# Mutational analysis of a minibinder against a Dyadobacter DUF6876 protein

The target was a DUF6876 domain-containing protein from Dyadobacter.

Target sequence: MYTDGIKYVAQKAGAYWLIDEITFQQYHPRIKNEEFQVWTLKVDLERSTAVVTCDDGNGRILFTKPIGYTDFPLKEIKIYVVDNVILLPSEY

Starting binder sequence: MSKSSSLERLLIATFLSRLADLLEDIRTFIKEKGASDLQGLLDAMIAKFEEFKKNGPSAKTLMEFFFEVQDVYEEERRRRQ

Predicted starting complex, target first:
């Protein structure tokens, strides 16, 4: 389901909640039917808020979700889902 | 009785928990944005949620409802940007 690289990031950044969200949303037919998905977390580090977005890699937004609180330490991370495998862009 | 397997029971529990969270997010959104026009829709969604808890839905029916609520909420957030 997800790579050692994803596991490392989730552990180090306390971001298993993000992996859980991505996994859960694969039950949504509109998302599941996209063979290539780009998941983006954009974080406002000063407010500790964020937005999760899924797009098809070509700018078509499939899903957005505001996150009321996160301590994720970076202002942005991208995660790919390719053929039901969650992976880092560097692992693609 | 025959509708429940271990996996179906897990999915039902998962989606009920997520639906409760989603409805609370919508309630908070209405309060914070003054979106009182959505209160009737929220009340109807809550009534359906309570019916599911009482009557034991299939996982399929519950999942379809969950994503309908999620999609509507996402659209309502977008309209107010």
């Amino acid at each position: 389901m997800y790579t050692d690289g994803i596991k490392y990031v989730a552990q180090k950044a306390g971001a298993y909640w993000l992996i859980d969200e991505i996994t859960f949303q694969q039950y949504h037919p509109r998302i599941k039917n996209e063979e290539f998905q780009v998941w983006t977390l954009k974080v406002d580090l000063e407010r500790s808020t964020a937005v999760v977005t899924c797009d098809d890699g070509n700018g078509r937004i499939l899903f957005t979700k505001p996150i009321g609180y996160t301590d994720f330490p970076l202002k942005e991370i991208k995660i790919y889902v390719v053929d039901n495998v969650i992976l880092l862009p560097s692992e693609y | 009785m025959s509708k429940s397997s271990s996996l179906e029971r897990l999915l039902i529990a998962t989606f009920l928990s997520r639906l409760a969270d989603l409805l609370e997010d919508i309630r908070t959104f209405i309060k914070e944005k003054g979106a009182s026009d959505l209160q009737g829709l929220l009340d109807a969604m809550i009534a359906k949620f309570e019916e599911f808890k009482k009557n034991g839905p299939s996982a399929k029916t519950l999942m379809e409802f969950f994503f309908e609520v999620q999609d509507v909420y996402e659209e309502e957030r977008r309209r107010r940007q």

All structures and effects on binding described here were predicted by computation, not measured.

(1) The first variant carried E74K in helix 3 of the binder, where Glu74 had rested against target Phe63 and hydrogen-bonded to the backbone of Thr64. Predicted affinity was much lower than for the starting design, which remained the reference. No reliable binding pose emerged. The long, positive lysine may have been unable to make the backbone bond, and may have been repelled by nearby target Arg30.

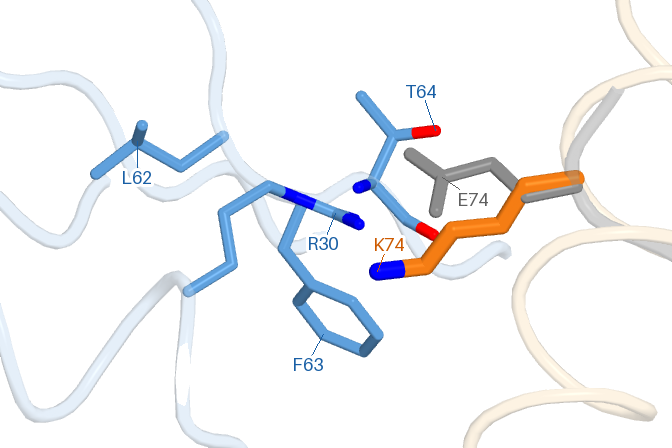
E74K overlaid on the reference pose near target Arg30, Phe63 and Thr64, with the old side chain gray, the new one orange and target residues blue. Here and below, any dashes link polar atoms that lie close in one sampled model; only those that persist from model to model count as bonds in the text.

(2) F66M, D71L and R77K were combined in helix 3. Binder Phe66 had contacted target Phe24, Asp71 had formed a hydrogen bond with His28 and a salt bridge with Arg30, and Arg77 had bonded to the Thr64 backbone while lying against Pro66. The variant had far lower predicted affinity and could not be placed with confidence. Leucine cannot make the polar bonds of aspartate, a plausible cause, although the effects of the mutations could not be separated.

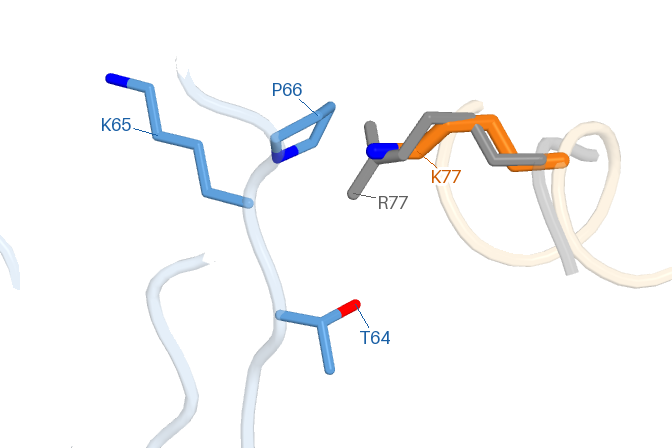
R77K on the reference pose, beside target Thr64, Lys65 and Pro66.

(3) R18H altered a helix 1 arginine that formed a salt bridge with target Glu21 and leaned on Phe24, close to the like charge of Lys65. Predicted affinity fell sharply. His18 still touched Phe24, but the salt bridge was gone, as was the contact of binder Thr14 with Phe24. Histidine, shorter and mostly uncharged, was probably a poor partner for Glu21.

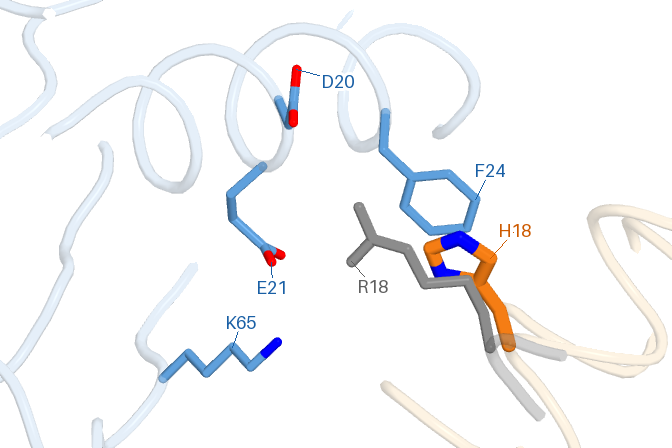
R18H with target Glu21, Phe24 and Lys65.

(4) F15Y added a hydroxyl group to a helix 1 ring that sat against target Phe24 and Tyr27. The result was a much lower predicted affinity, with no dependable pose. The site may have offered the hydroxyl neither room nor a partner to replace the water it would shed on burial.

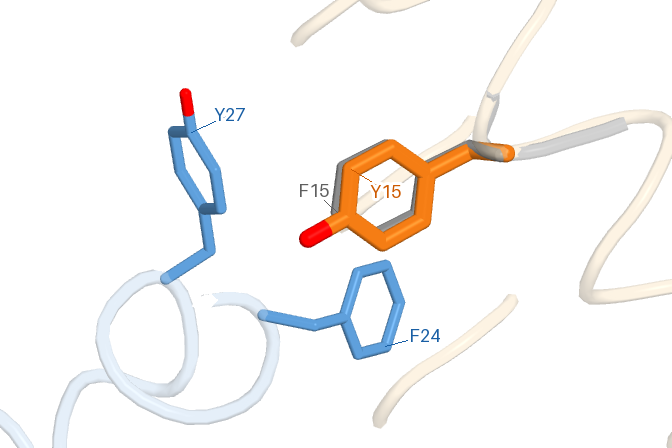
F15Y on the reference pose, beside target Phe24 and Tyr27.

(5) S4K, F52L and V72E changed one residue in each binder helix, none in stable contact with the target. Predicted affinity was essentially unchanged, and the reference was retained. The new side chains also stayed clear of the target, which probably explained why they were tolerated.

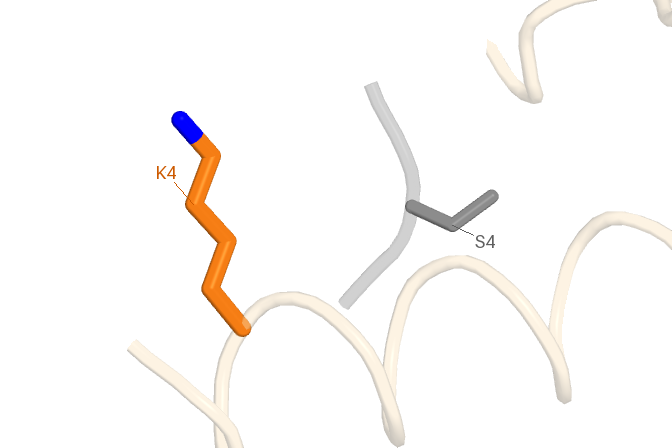
S4K, with the old binder overlaid on the new pose and no target residue close enough to draw.

(6) F67N replaced the helix 3 phenylalanine that touched target Phe24, Tyr27 and His28. This variant was predicted to have far lower affinity, and its position on the target was uncertain. A small, polar amide presumably could not cover the aromatic surface that the ring had occupied.

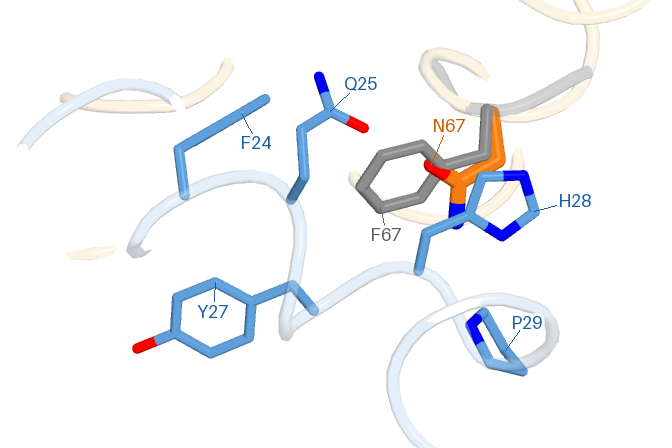
F67N on the reference pose, with target Phe24, Tyr27 and His28.

(7) L11A, Q70N and R77M were introduced together. Binder Leu11 had lain against target Tyr27, Gln70 had hydrogen-bonded to Gln25 and touched Phe63, and Arg77 had engaged the Thr64 backbone and Pro66. Affinity was much lower in the prediction, which gave no trustworthy pose. The shorter side chains at 11 and 70 may have failed to reach their partners, and methionine could not supply the backbone bond, but no single mutation could be blamed.

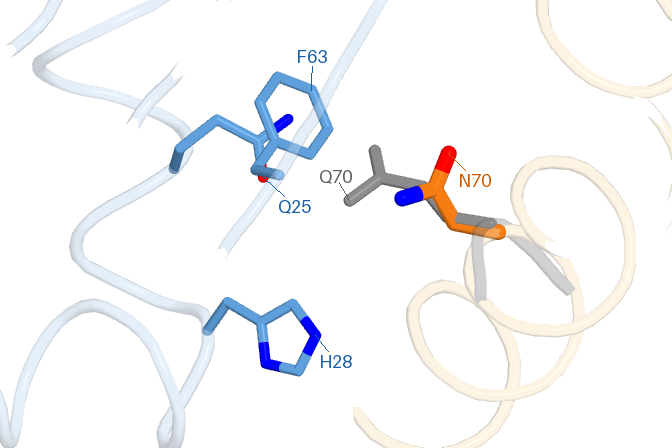
Q70N on the reference pose, near target Gln25, His28 and Phe63.

(8) The next variant combined F15Y, R18K and F67Y. All of the original residues had touched target Phe24; binder Phe15 also met Tyr27, Arg18 paired with Glu21, and Phe67 met Tyr27 and His28. Conservative as the mutations were, predicted affinity dropped steeply and no convincing complex was obtained. F15Y had done as much alone, so the result said little about the other two.

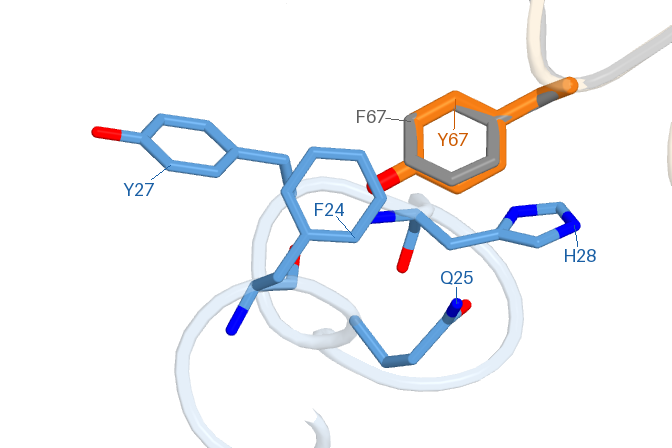
F67Y on the reference pose, with target Phe24, Tyr27 and His28.

(9) F67L put an aliphatic side chain in place of the binder ring that contacted target Phe24, Tyr27 and His28. Predicted affinity was again far lower, and the pose was unresolved. Taken with F67N, this suggested that hydrophobicity was not sufficient here and that the size and flat face of phenylalanine mattered.

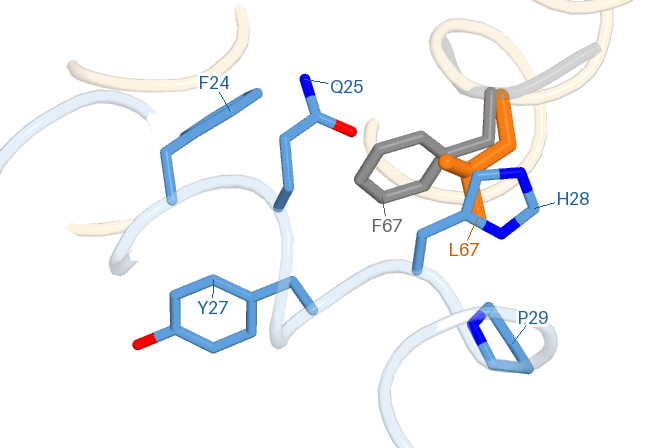
F67L on the reference pose, near target Phe24, Tyr27 and His28.

(10) F15A, D71N and E74M affected the binder residues that had contacted, respectively, target Phe24 and Tyr27, His28 and Arg30, and Phe63 and the Thr64 backbone. A large decrease in predicted affinity followed. The binder adopted a different pose, in which Ala15 touched Phe24 but not Tyr27, Asn71 had no consistent partner, and Met74 lay against target Trp17. Removing a ring and both negative charges at once probably left too little to hold the original orientation.

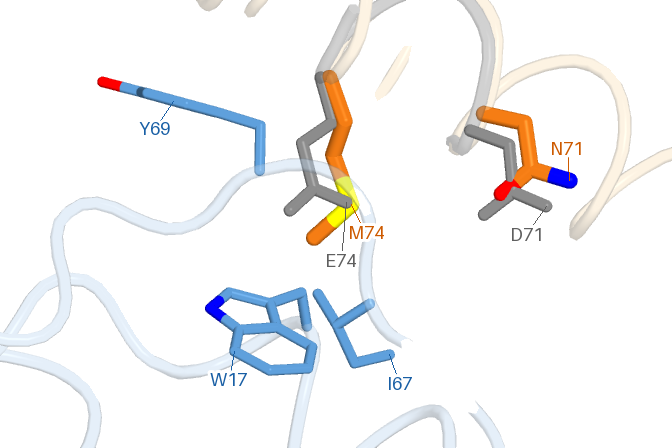
E74M and D71N near target Trp17, Ile67 and Tyr69, with the old binder overlaid on the new pose.

(11) L11Y enlarged the helix 1 residue that rested on target Tyr27. The variant's predicted affinity was lower than that of the reference. Tyr11 kept the contact with Tyr27, while binder Met63 lost its own. The bulkier ring may have fitted less well at this spot, although the contacts alone did not establish a cause.

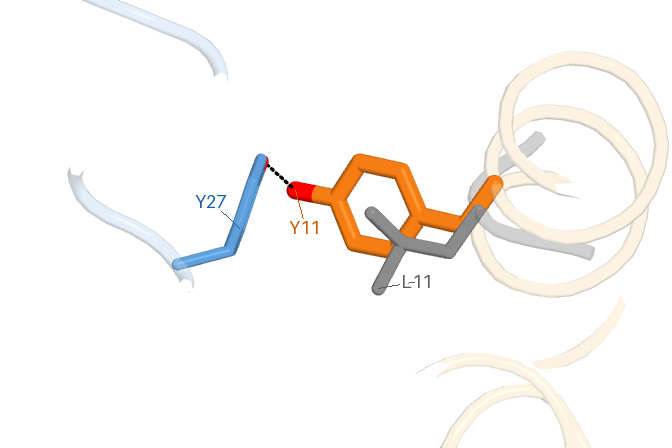
L11Y beside target Tyr27.

(12) L11G, F15K and R18E altered successive turns of helix 1, where Leu11 had touched target Tyr27, Phe15 had touched Phe24 and Tyr27, and Arg18 had engaged Glu21 and Phe24. Predicted affinity was far lower, and no pose could be assigned with assurance. Each mutation was a plausible liability: glycine removed a side chain and favors helices poorly, lysine brought charge to an aromatic patch, and glutamate would repel Glu21.

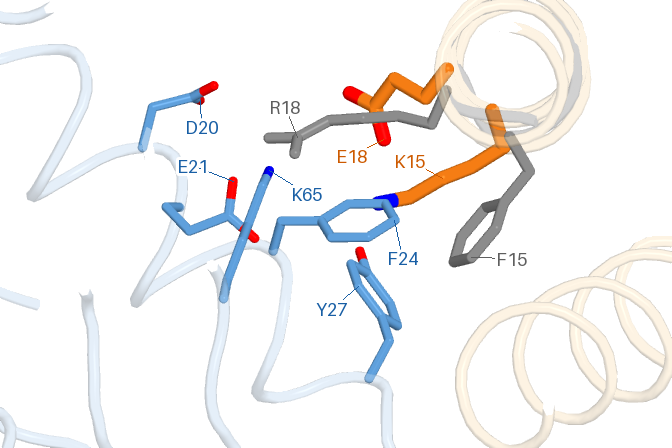
R18E and F15K on the reference pose, with target Glu21, Phe24, Tyr27 and Lys65.

(13) D71K reversed the charge of the helix 3 residue that bonded to target His28 and Arg30. This gave a much lower predicted affinity and no well-defined complex. Lysine probably turned the attraction to Arg30 into repulsion, and it could not accept a hydrogen bond from His28.

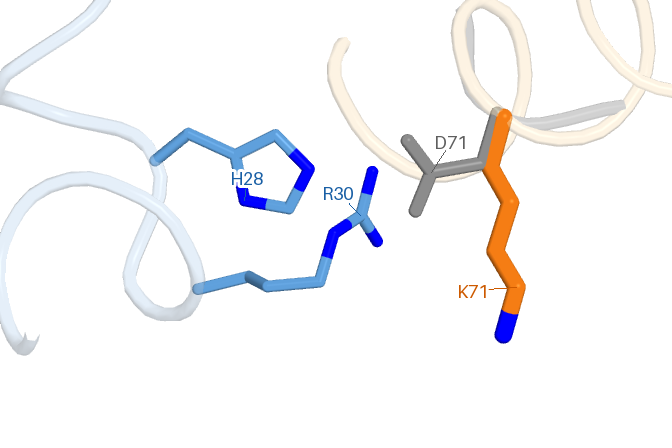
D71K on the reference pose, beside target His28 and Arg30.

(14) E74D shortened by one methylene group the binder side chain that touched target Phe63 and bonded to the Thr64 backbone. Predicted affinity was higher, and this variant became the reference. Asp74 gave up Phe63 but kept the backbone bond, and it also packed against Thr64 and hydrogen-bonded to its side chain. Binder Arg77 gained a bond to Thr64 as well, and Asp71 settled against His28. The shorter residue may have let helix 3 sit more snugly on the target strand. The contact of binder Thr14 with Phe24 disappeared, suggesting that it was dispensable.

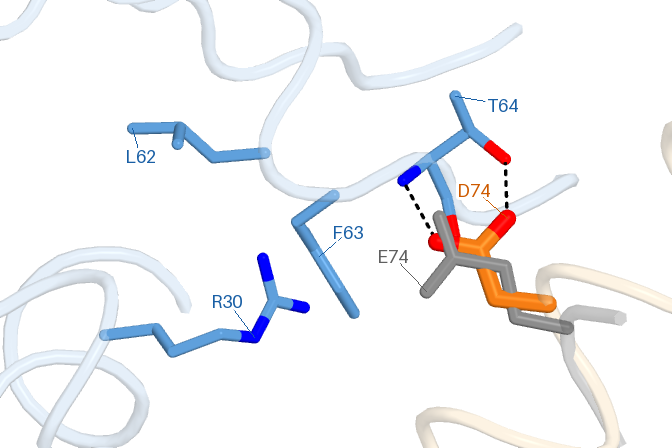
E74D with target Arg30, Phe63 and Thr64.

(15) D74T, R77W and R78K were then made near the end of helix 3. Binder Asp74 and Arg77 had both bonded to target Thr64, Arg77 had also touched Pro66, and Arg78 had only grazed Ile61 and Thr64. Predicted affinity was higher still, and all three mutations were carried into a new reference. Thr74 retained the bond to the Thr64 backbone and packed against Phe63 and Thr64, so a negative charge was evidently not required there. Trp77 covered target Thr53 and Thr64, while Lys78 lay along Ile61 and bonded to its backbone. Binder Tyr73 now reached Thr64 and Pro66, and binder Asp25 reached Pro66, although Asp71 no longer packed against His28. Broader coverage of the target's strands probably accounted for the gain, which could not be assigned to any one mutation.

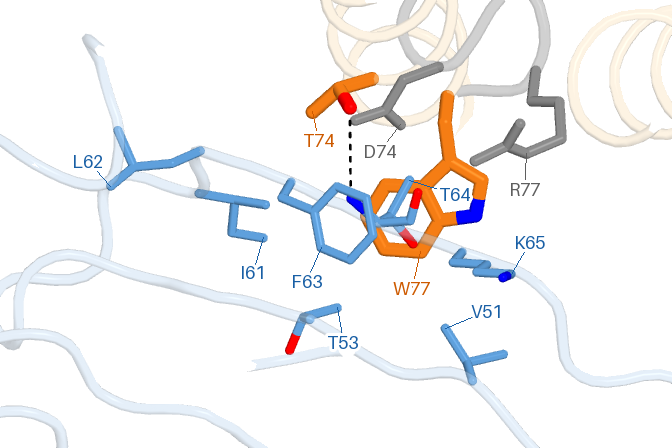
D74T and R77W with target Thr53, Ile61, Phe63 and Thr64.

(16) K78L replaced the binder lysine that rested on target Ile61 and bonded to its backbone. Relative to the new reference, predicted affinity was lower. Leu78 still touched Ile61 but could not form the hydrogen bond, which was the likeliest reason. Elsewhere, binder Trp77 picked up target Val51, while Asp25 lost Pro66 and Tyr73 lost Thr64.

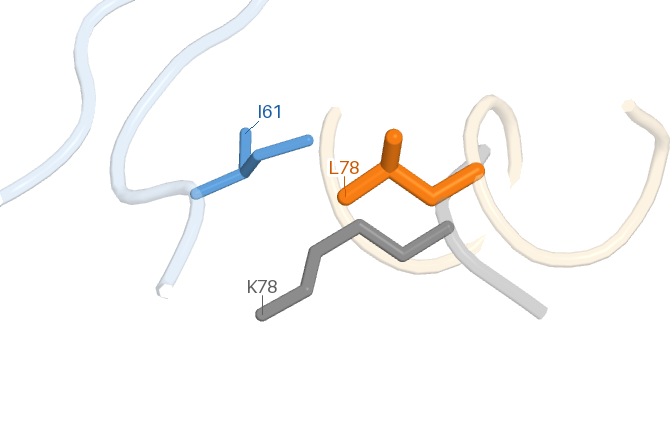
K78L beside target Ile61.

(17) K3N and S6P, at the start of helix 1, were combined with F65L in helix 3. None of these binder positions had a persistent target contact. Predicted affinity was much lower. The new residues made no lasting contacts either, but the interface shifted: binder Thr14 regained target Phe24 and Trp77 reached Val51 and Pro66, whereas Asp25 lost Pro66, Tyr73 lost Thr64 and Thr74 lost Phe63. These shifts did not readily explain so large a drop. Proline may have disturbed helix 1, or the smaller leucine may have loosened the binder's own packing.

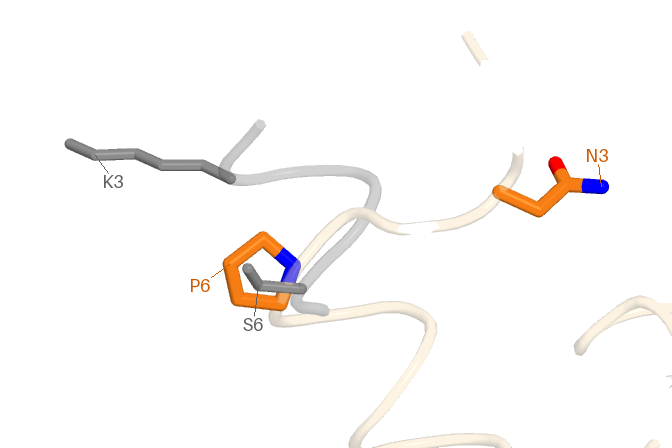
K3N and S6P, with the old binder overlaid on the new pose and no target residue close enough to draw.

(18) A20T and K33S changed helix 1 residues without regular target contacts, and the accompanying M63K changed a helix 3 residue that touched target Tyr27. Predicted affinity stayed about level, and the reference was kept. Thr20 and Ser33 remained outside the interface, Lys63 only brushed Tyr27, and binder Phe15 lost its contact with that ring. The methionine therefore appeared to contribute little.

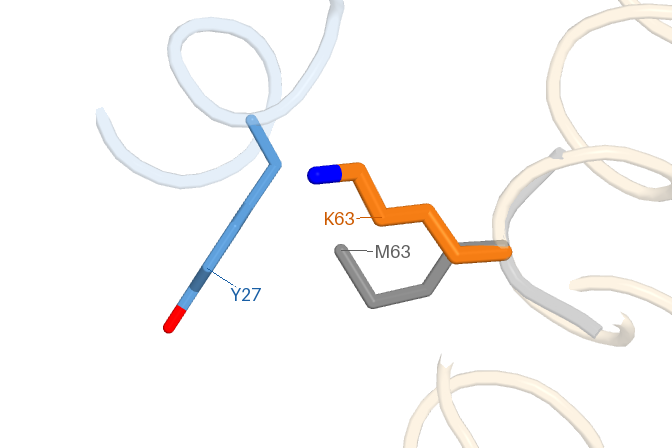
M63K beside target Tyr27.

The best design overall was variant 15, which differed from the start by E74T, R77W and R78K. It had higher predicted affinity than the starting design and a confidently modelled interface.

Final binder sequence: MSKSSSLERLLIATFLSRLADLLEDIRTFIKEKGASDLQGLLDAMIAKFEEFKKNGPSAKTLMEFFFEVQDVYTEEWKRRQ

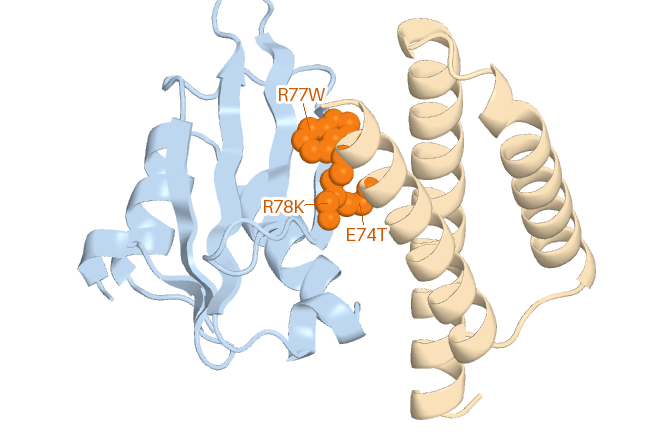
The final complex, with the target pale blue, the binder pale orange and side chains that differ from the start as orange spheres.

On the target's helical surface, the predictions favored a closely fitted hydrophobic cover for Phe24 and Tyr27. Binder Phe15 and Phe67 appeared central, Leu11 was preferred to tyrosine, and Met63 was replaceable. Around this patch they favored complementary charges, with binder Arg18 facing target Glu21 and Asp71 facing His28 and Arg30. Binder Phe66 on target Phe24, Gln70 bonded to Gln25, and Glu68 paired with Arg30 also belonged to the final interface, though none was tested alone.

Along the target's strands, the predictions favored a short hydrogen-bonding residue, threonine or aspartate, at binder position 74 to meet the Thr64 backbone, and a donor such as lysine at 78 for the Ile61 backbone. Tryptophan at 77 suited Thr53 and Thr64 as part of that combination. They disfavored lysine at 71 or 74, histidine at 18, tyrosine at 15 and smaller side chains at 67. Mutations outside the interface were not always harmless, as the variant containing Pro6 and Leu65 showed.